Reading an antibody interface on the S4 domain of tyrosine-tRNA ligase

The starting design is an antibody Fv modelled against the S4 RNA-binding domain of Streptococcus pneumoniae tyrosine-tRNA ligase.

Target: NNIVELLVSSGIVNSKRQAREDVQNGAIYVNGDRIQDLDYVLSDADKLENELTVIRRGKKKYFVLTY

Starting design: VH: QVQLVQSGAEVKKPGASVKVSCKASGYGYTSRGFNWMRQAPGQGLEWMGWIKLSNGKTTYADKFQGRVTFTLDTSISTAYMELSRLRSDDTAVYYCARKLMYPYKFEGISIWGQGTLVTVSS VL: DVVMTQSPLSLPVTLGQPASISCRSSQSLLYADGVTQLHWYLQKPGQSPQLLIYELSNRASGVPDRFSGSGSGTDFTLKISRVEAEDVGVYYCMQTRHGPYTFGQGTKLEIK

Backbone model:
């Protein structure tokens, strides 16, 4: 449900520990916005044109969630 | 492609307020926020702040704190900037801008409105 | 506020020759994730600013490969390998690492 759980369940990050570190370090971007709140929950506002959400991990790793 | 179309030029007297609109149209992926900048005649660019669409959170540059208000009307895809207690040194072209998104990269703030000249004179 | 200082402020260039613009920040623009939050814009006469380079060295879509950005820490450079007539305008660096976001004072590029 939250960003940490989503990163692990989607396979973007391999563990909750690493996902928490990545979020806290500001390495996680949702639709271009850095997300550092560990309790952040994606909502309909995070769906670009109701079609997708783009997540960046670090400098160059991009992942697309489709709906 | 996404376009930002701003309201027309305004002439105001010192002490008045101005409200500039910025309407987003077209298809494309953009970040969920609007940045506002201004540029006095013959001068450089100045960031005024931004408003985040997802939660309405505003961030104002300290220089404008207390005089500027950003708002959104999501039903018509329009952002607004209101600047109060205008002074002659508020004469400037005001811009709204958004970050362009692609499925495999985030660019910087690359979608800019055409600018709105606000002239403050007595 | 982070102060962004550009040099030179005026840059006359012969067509076809390289140009280089320096930008220095009063604080590091590197974020913990390794991304440098430094961007370059060109404002052609009578136009809105257009993004050239984002996050230090990435060209925005449609920007010719004769433009490149580089730097580290607090020192940044925009290079144009061969100046063309369409490159005339004012160049700004912008930082988005620290609030409030700030621009350099601009470098006016002219063909001499």
């Amino acid at each position: 449900n939250n960003i940490v759980e989503l990163l692990v369940s989607s396979g973007i990050v391999n563990s909750k520990r690493q996902a928490r570190e990545d979020v806290q370090n500001g390495a996680i971007y949702v639709n271009g916005d850095r997300i550092q709140d560990l309790d952040y929950v994606l909502s309909d506002a995070d769906k670009l044109e109701n079609e997708l959400t783009v997540i960046r991990r670090g400098k160059k790793k991009y992942f697309v969630l489709t709906y | 492609q996404v376009q930002l179309v701003q309201s027309g030029a305004e002439v105001k007297k010192p002490g008045a307020s101005v409200k500039v609109s910025c309407k987003a149209s077209g298809y494309g992926y953009t970040s969920r926020g609007f940045n506002w900048m201004r540029q006095a005649p013959g001068q450089g660019l100045e960031w005024m702040g931004w408003i985040k669409l997802s939660n309405g959170k505003t961030t104002y540059a300290d220089k404008f704190q207390g005089r500027v208000t950003f708002t959104l009307d999501t039903s018509i895809s329009t952002a607004y900037m209101e600047l109060s207690r205008l002074r002659s040194d508020d004469t400037a072209v005001y811009y709204c801008a958004r970050k362009l998104m692609y499925p495999y990269k985030f660019e910087g703030i690359s979608i800019w409105g055409q600018g709105t000249l606000v002239t403050v004179s007595s | 506020d982070v102060v962004m200082t550009q040099s030179p402020l005026s840059l006359p260039v012969t067509l076809g020759q390289p140009a280089s613009i320096s930008c220095r920040s009063s604080q590091s623009l590197l974020y913990a994730d390794g991304v440098t939050q430094l961007h370059w814009y060109l404002q052609k006469p009578g136009q809105s600013p257009q993004l050239l380079i984002y996050e230090l060295s990435n060209r925005a879509s449609g920007v010719p490969d004769r433009f490149s950005g580089s730097g580290s820490g607090t020192d940044f450079t925009l290079k144009i390998s061969r100046v063309e007539a369409e490159d005339v305008g004012v160049y700004y660096c912008m930082q988005t690492r620290h609030g409030p976001y700030t621009f350099g004072q601009g470098t006016k590029l002219e063909i001499k």

Every structure here is computed, and every effect on binding is a judgment from a predicted interface, not a measurement. Numbering runs sequentially along each chain, and antibody residues are marked heavy or light.

Heavy F106, in CDR-H3, nestles among target Y29, N31, G32, V54, R56 and Y62, while heavy Y29 rests on target L48, E49 and L52. CDR-L1 reaches target G26, R34 and K59, and light E55 forms a salt bridge with target R56. This is our working design, and a variant replaces it only by improving on it.

What does light Y31W do in CDR-L1? Result: the modelled interaction stays about the same. Tryptophan still lies against target G26 and R34, and swaps a hydrogen bond to target Q36 for bonds to the backbone of target N25 and G26, apparently an even trade.

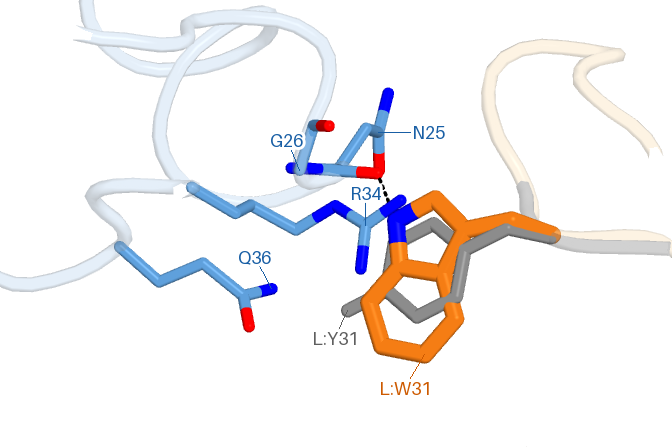
Light Y31W near target N25, G26, R34 and Q36, with the old side chain gray, the new one orange and target residues blue. Each close-up shows one of several predicted models, with close polar atoms joined by dashes; the text follows the consensus of the predictions, so the two can differ.

How does CDR-H3 respond to heavy Y102V? Result: the predicted strength hardly moves. Tyrosine only grazes target V54, and valine has no lasting contact. Nearby contacts reshuffle, but the ring seems dispensable.

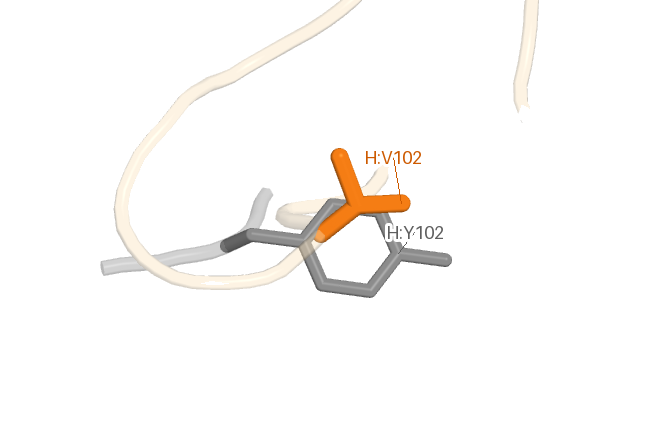
Heavy Y102V, with no target residue close enough to draw.

What about adding bulk to CDR-H1 with heavy G28W? Result: the modelled interaction is essentially unchanged. Like glycine, tryptophan merely brushes target E49, so the large ring seems to find little to lie against.

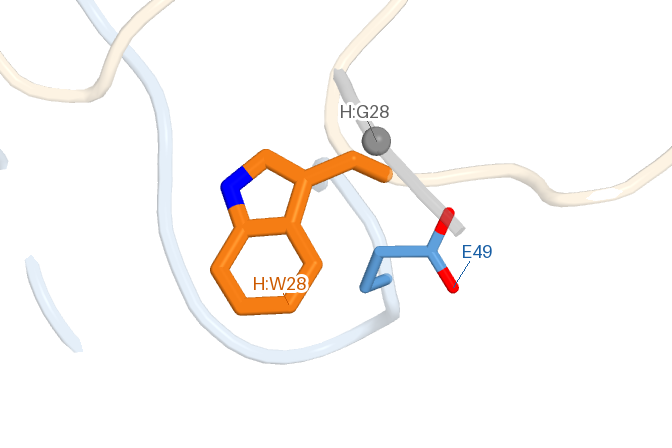
Heavy G28W beside target E49.

What happens with two new tyrosines, heavy S31Y/S54Y? Result: the modelled interaction gets weaker. The serines, in CDR-H1 and CDR-H2, lightly touch target N31 and A45 respectively. The variant cannot be placed reliably on the target, so crowding is only a guess, and neither mutation can be singled out.

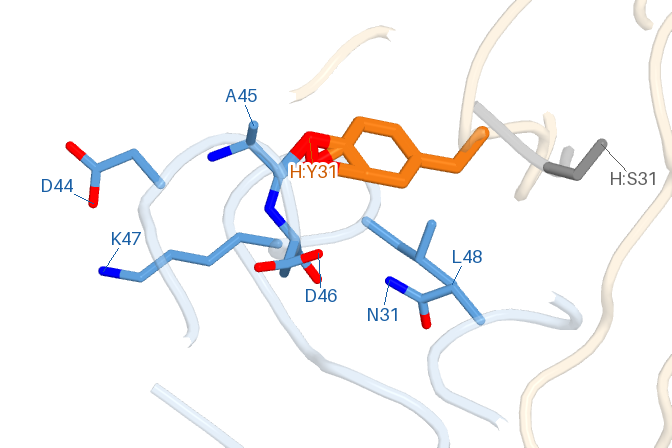
Heavy S31Y with target N31 and the stretch from D44 to L48.

And heavy S54D on its own? Result: there is no real change in the modelled interaction. Aspartate skims target A45 just as serine does, suggesting that a small side chain fits here even when charged.

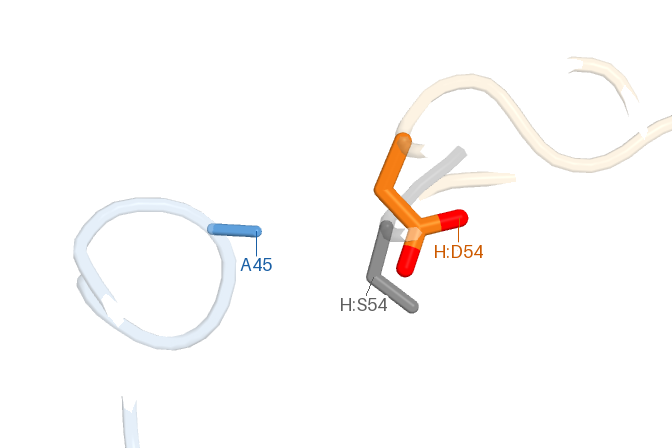
Heavy S54D beside target A45.

How does heavy P103I/light D33Y fare? Result: the modelled interaction holds level. In CDR-H3, isoleucine settles on target V54, which proline scarcely reaches. In CDR-L1, tyrosine gives up aspartate's hydrogen bond to target Y29 and bonds to target D22 and R57. Meanwhile heavy Y29 loses target E51 and L52, so gains and losses may cancel.

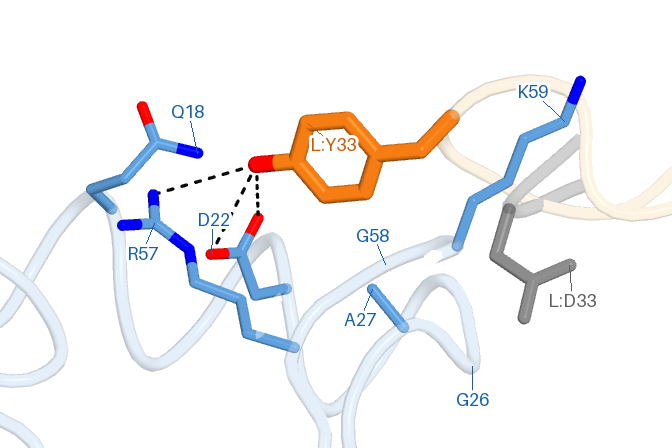
Light D33Y among target D22, G26, A27, R57 and G58.

What follows from heavy G33I in CDR-H1? Result: the modelled interaction gets stronger. Glycine has no steady partner, whereas isoleucine presses against target D33. Along the same loop, heavy Y27 now meets target E51 and the heavy G28 backbone bonds to target E49. The branched side chain plausibly fills a gap and steadies the loop. It joins the working design.

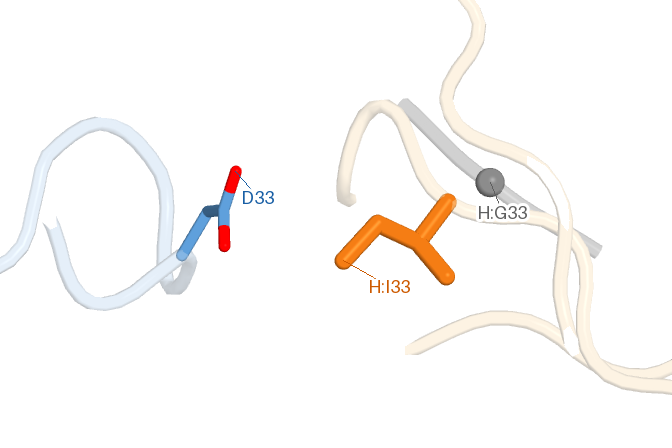
Heavy G33I beside target D33.

Where does heavy T30V/light E55S take us? Result: the modelled interaction weakens. The CDR-H1 threonine hardly meets target L48, while the CDR-L2 glutamate pairs with target R56. Losing that salt bridge is a plausible cause, but the variant's placement is uncertain and neither mutation is tested alone.

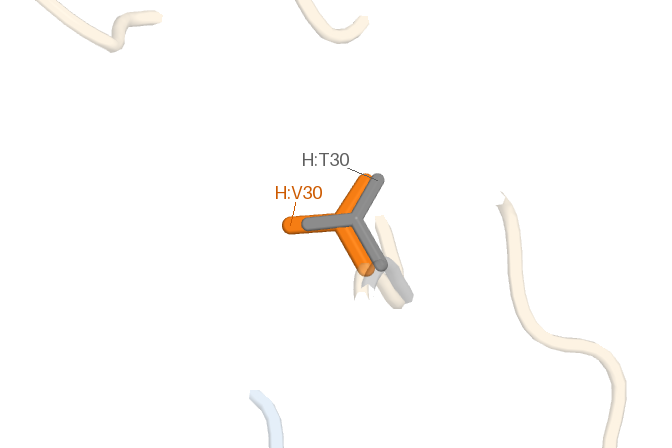
Heavy T30V, with no target residue near enough to show.

Does exchanging one positive residue for another, heavy K52R, matter? Result: the modelled interaction strengthens. Lysine in this CDR-H2 position now only grazes target D33, while arginine lightly reaches target D33, R34, I35 and Y40. Hydrogen bonds appear from the heavy R32 backbone to target D33 and from heavy S54 to target Y40, though light G34 loses its bond to target K59. The benefit may be partly indirect. The arginine is carried forward.

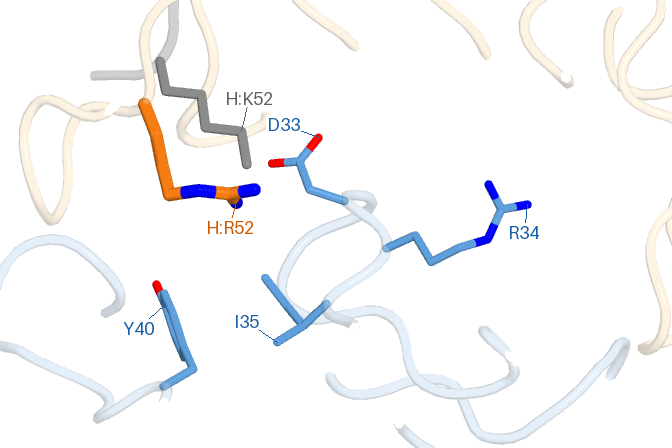
Heavy K52R with target D33, R34, I35 and Y40.

What of the opposite exchange in CDR-L3, light R97K? Result: predicted binding is much the same. Arginine makes no stable contact and lysine only just reaches target R34, so the position looks peripheral.

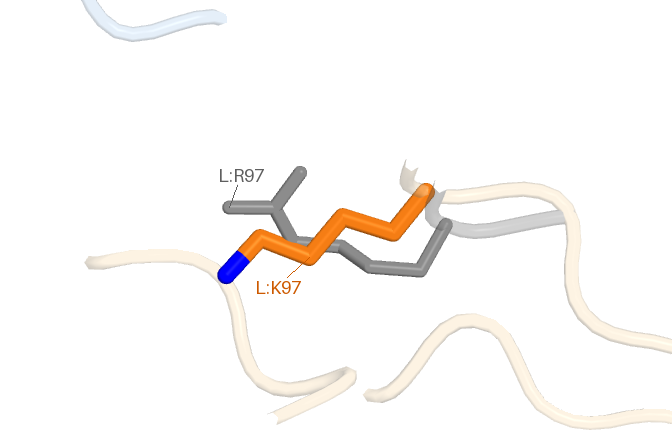
Light R97K, with no target residue within drawing distance.

What does one extra carbon do in CDR-L1, with light V35I? Result: the modelled interaction neither gains nor loses appreciably. Both side chains lean on target K59, and the added carbon finds no new partner.

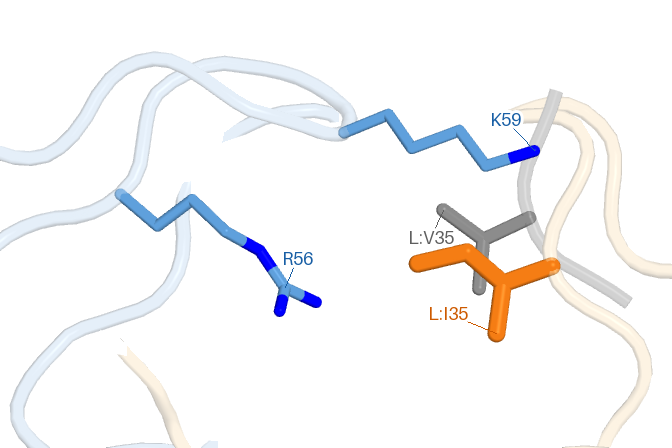
Light V35I near target R56 and K59.

How does CDR-H1 take heavy R32M? Result: a weaker modelled interaction. Arginine lies along target A45, D46 and L48, and its backbone bonds to target D33. Methionine loses that bond and only skims the patch. With two target aspartates nearby, a positive side chain probably suits this spot better than a neutral one.

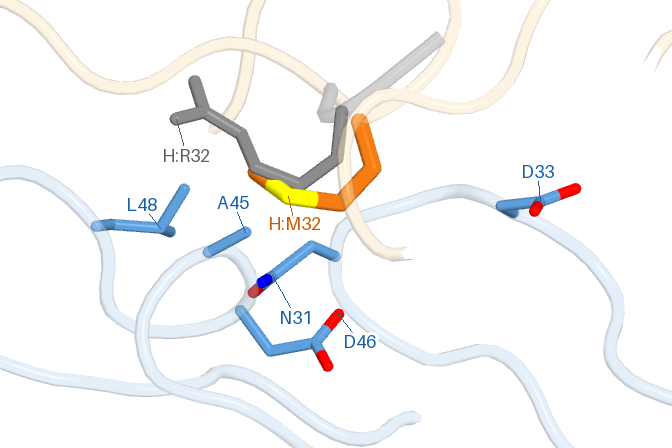
Heavy R32M among target N31, D33, A45, D46 and L48.

What if heavy R52E reverses a charge in CDR-H2? Result: the modelled interaction gets far weaker. Glutamate keeps none of arginine's glancing contacts, and a new salt bridge from heavy R32 to target D46 does not make up for the change. Repulsion from target D33 is a likely reason, given that both lysine and arginine approach it.

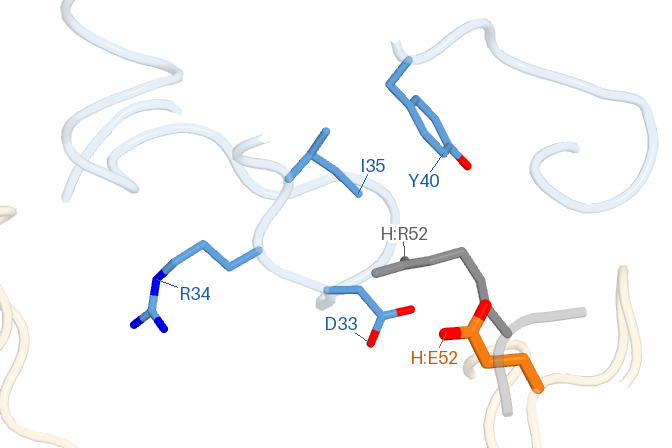
Heavy R52E with target D33, R34, I35 and Y40.

What comes of heavy S31T/Y104K? Result: the modelled interaction weakens sharply. Threonine sits against target G32 and D33 and hydrogen-bonds to the latter, which serine only brushes. In CDR-H3, lysine grazes target Y62 as tyrosine does. However, heavy Y27 and G28 lose their hold on target E51 and E49. A displaced CDR-H1 may outweigh the local gain, though we cannot tell which mutation is responsible.

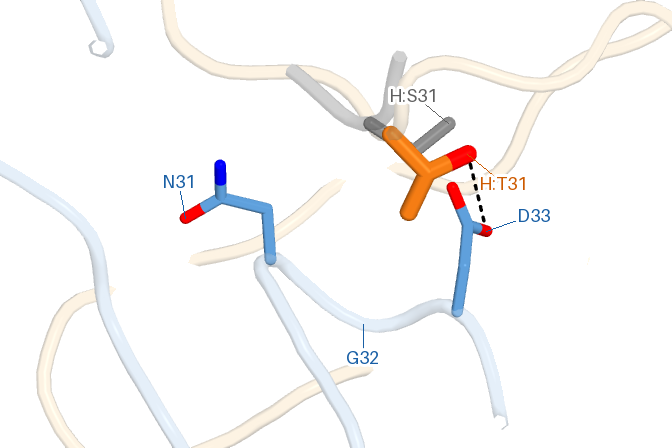
Heavy S31T beside target N31, G32 and D33.

How does light D33L sit in CDR-L1? Result: the modelled interaction comes out weaker. Leucine keeps target A27 and G58 and adds R57, but cannot make aspartate's hydrogen bond to target Y29, which light Q37 takes up. Since tyrosine is tolerated here in the earlier paired variant, hydrogen bonding may matter more than charge itself.

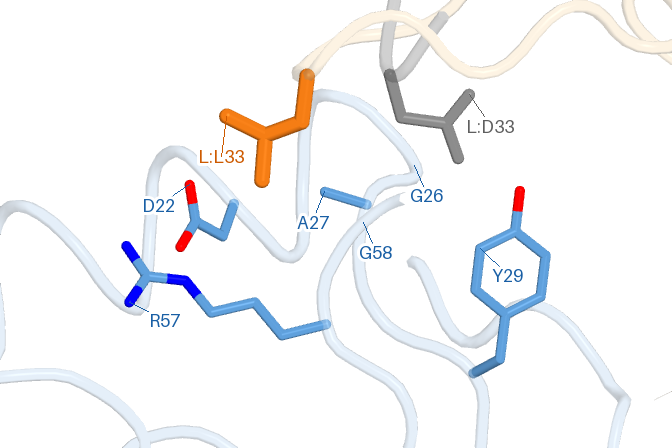
Light D33L among target A27, Y29, R57 and G58.

What does light Q37E do in the same loop? Result: a stronger modelled interaction. Glutamine scarcely meets target Y29 and R34, whereas the similarly shaped glutamate forms a salt bridge with target R34. Heavy K99 also gains a salt bridge to target D33. These charge pairs probably outweigh the contacts lost, including the heavy R32 backbone bond. The working design takes the glutamate.

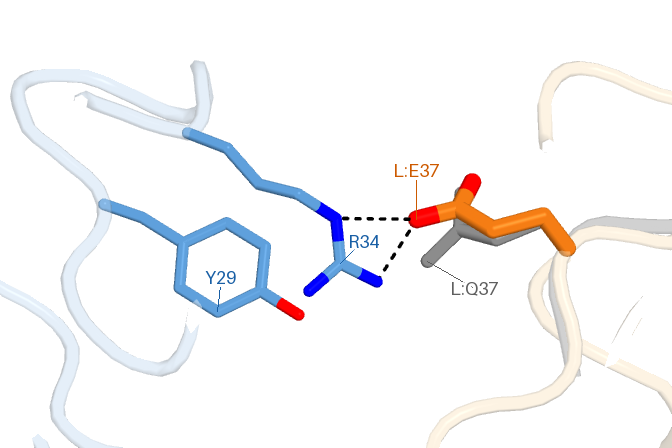
Light Q37E beside target Y29 and R34.

What should we expect of heavy L53E/light Y31W? Result: the modelled interaction grows stronger. In CDR-H2, glutamate only brushes target A45, as leucine does, but the neighbouring heavy S54 backbone gains a bond to target S43. Tryptophan leaves target Q36, bonds to the target N25 backbone and covers target G26 and R34. This comparison alone cannot divide the credit, and both mutations are kept.

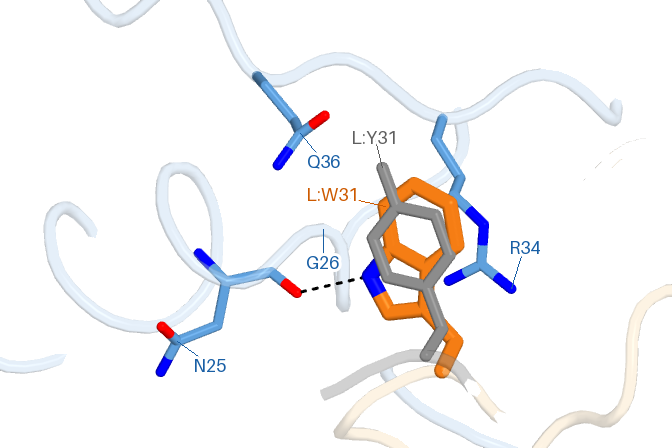
Light Y31W with target N25, G26, R34 and Q36.

And if light W31Y puts the tyrosine back? Result: the modelled interaction is about as strong as before. Tyrosine stays on target R34 and regains the bond to target Q36 while letting go of target N25 and G26. The two rings again look interchangeable, which points to heavy L53E as the likelier source of the preceding gain, although its own contacts do not explain it. The working design keeps tryptophan.

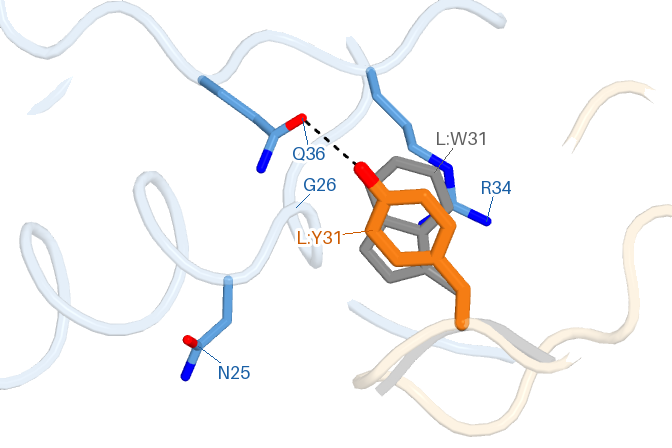
Light W31Y with target N25, G26, R34 and Q36.

The best design overall carries heavy G33I/K52R/L53E and light Y31W/Q37E. Its modelled interaction is far stronger than that of the starting design, and its interface is predicted with confidence.

Final design: VH: QVQLVQSGAEVKKPGASVKVSCKASGYGYTSRIFNWMRQAPGQGLEWMGWIRESNGKTTYADKFQGRVTFTLDTSISTAYMELSRLRSDDTAVYYCARKLMYPYKFEGISIWGQGTLVTVSS VL: DVVMTQSPLSLPVTLGQPASISCRSSQSLLWADGVTELHWYLQKPGQSPQLLIYELSNRASGVPDRFSGSGSGTDFTLKISRVEAEDVGVYYCMQTRHGPYTFGQGTKLEIK

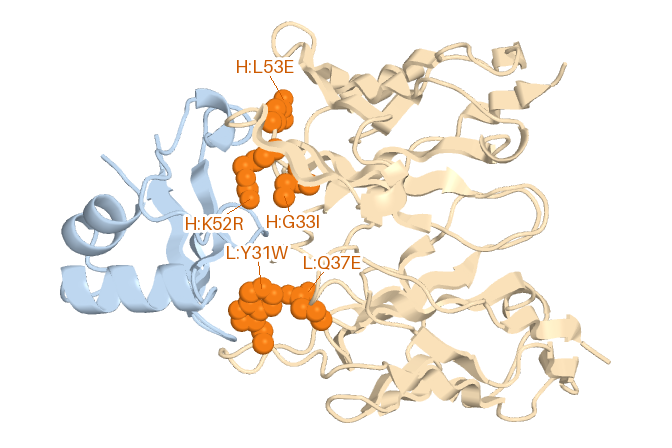
The final complex, with the target pale blue, the antibody pale orange and side chains that differ from the start as orange spheres.

What, then, does this target want? Around target D33, the predictions favor isoleucine at heavy 33 and arginine at heavy 52, with heavy K99 supplying a salt bridge. They favor arginine at heavy 32 along target A45, D46 and L48, and probably glutamate at heavy 53. Acidic light residues meet the target's arginines: light D33 and E37 pair with target R34, and light E55 with target R56. Either tyrosine or tryptophan serves at light 31. Heavy Y27, Y29 and F106 provide aromatic packing, though no variant tests them.

The predictions argue against a negative charge at heavy 52, methionine at heavy 32 and leucine at light 33. They also disfavor heavy S31Y/S54Y, heavy S31T/Y104K and heavy T30V/light E55S, each judged only as a pair. Extra bulk that finds no new partner, as at heavy 28 or light 35, brings no predicted benefit.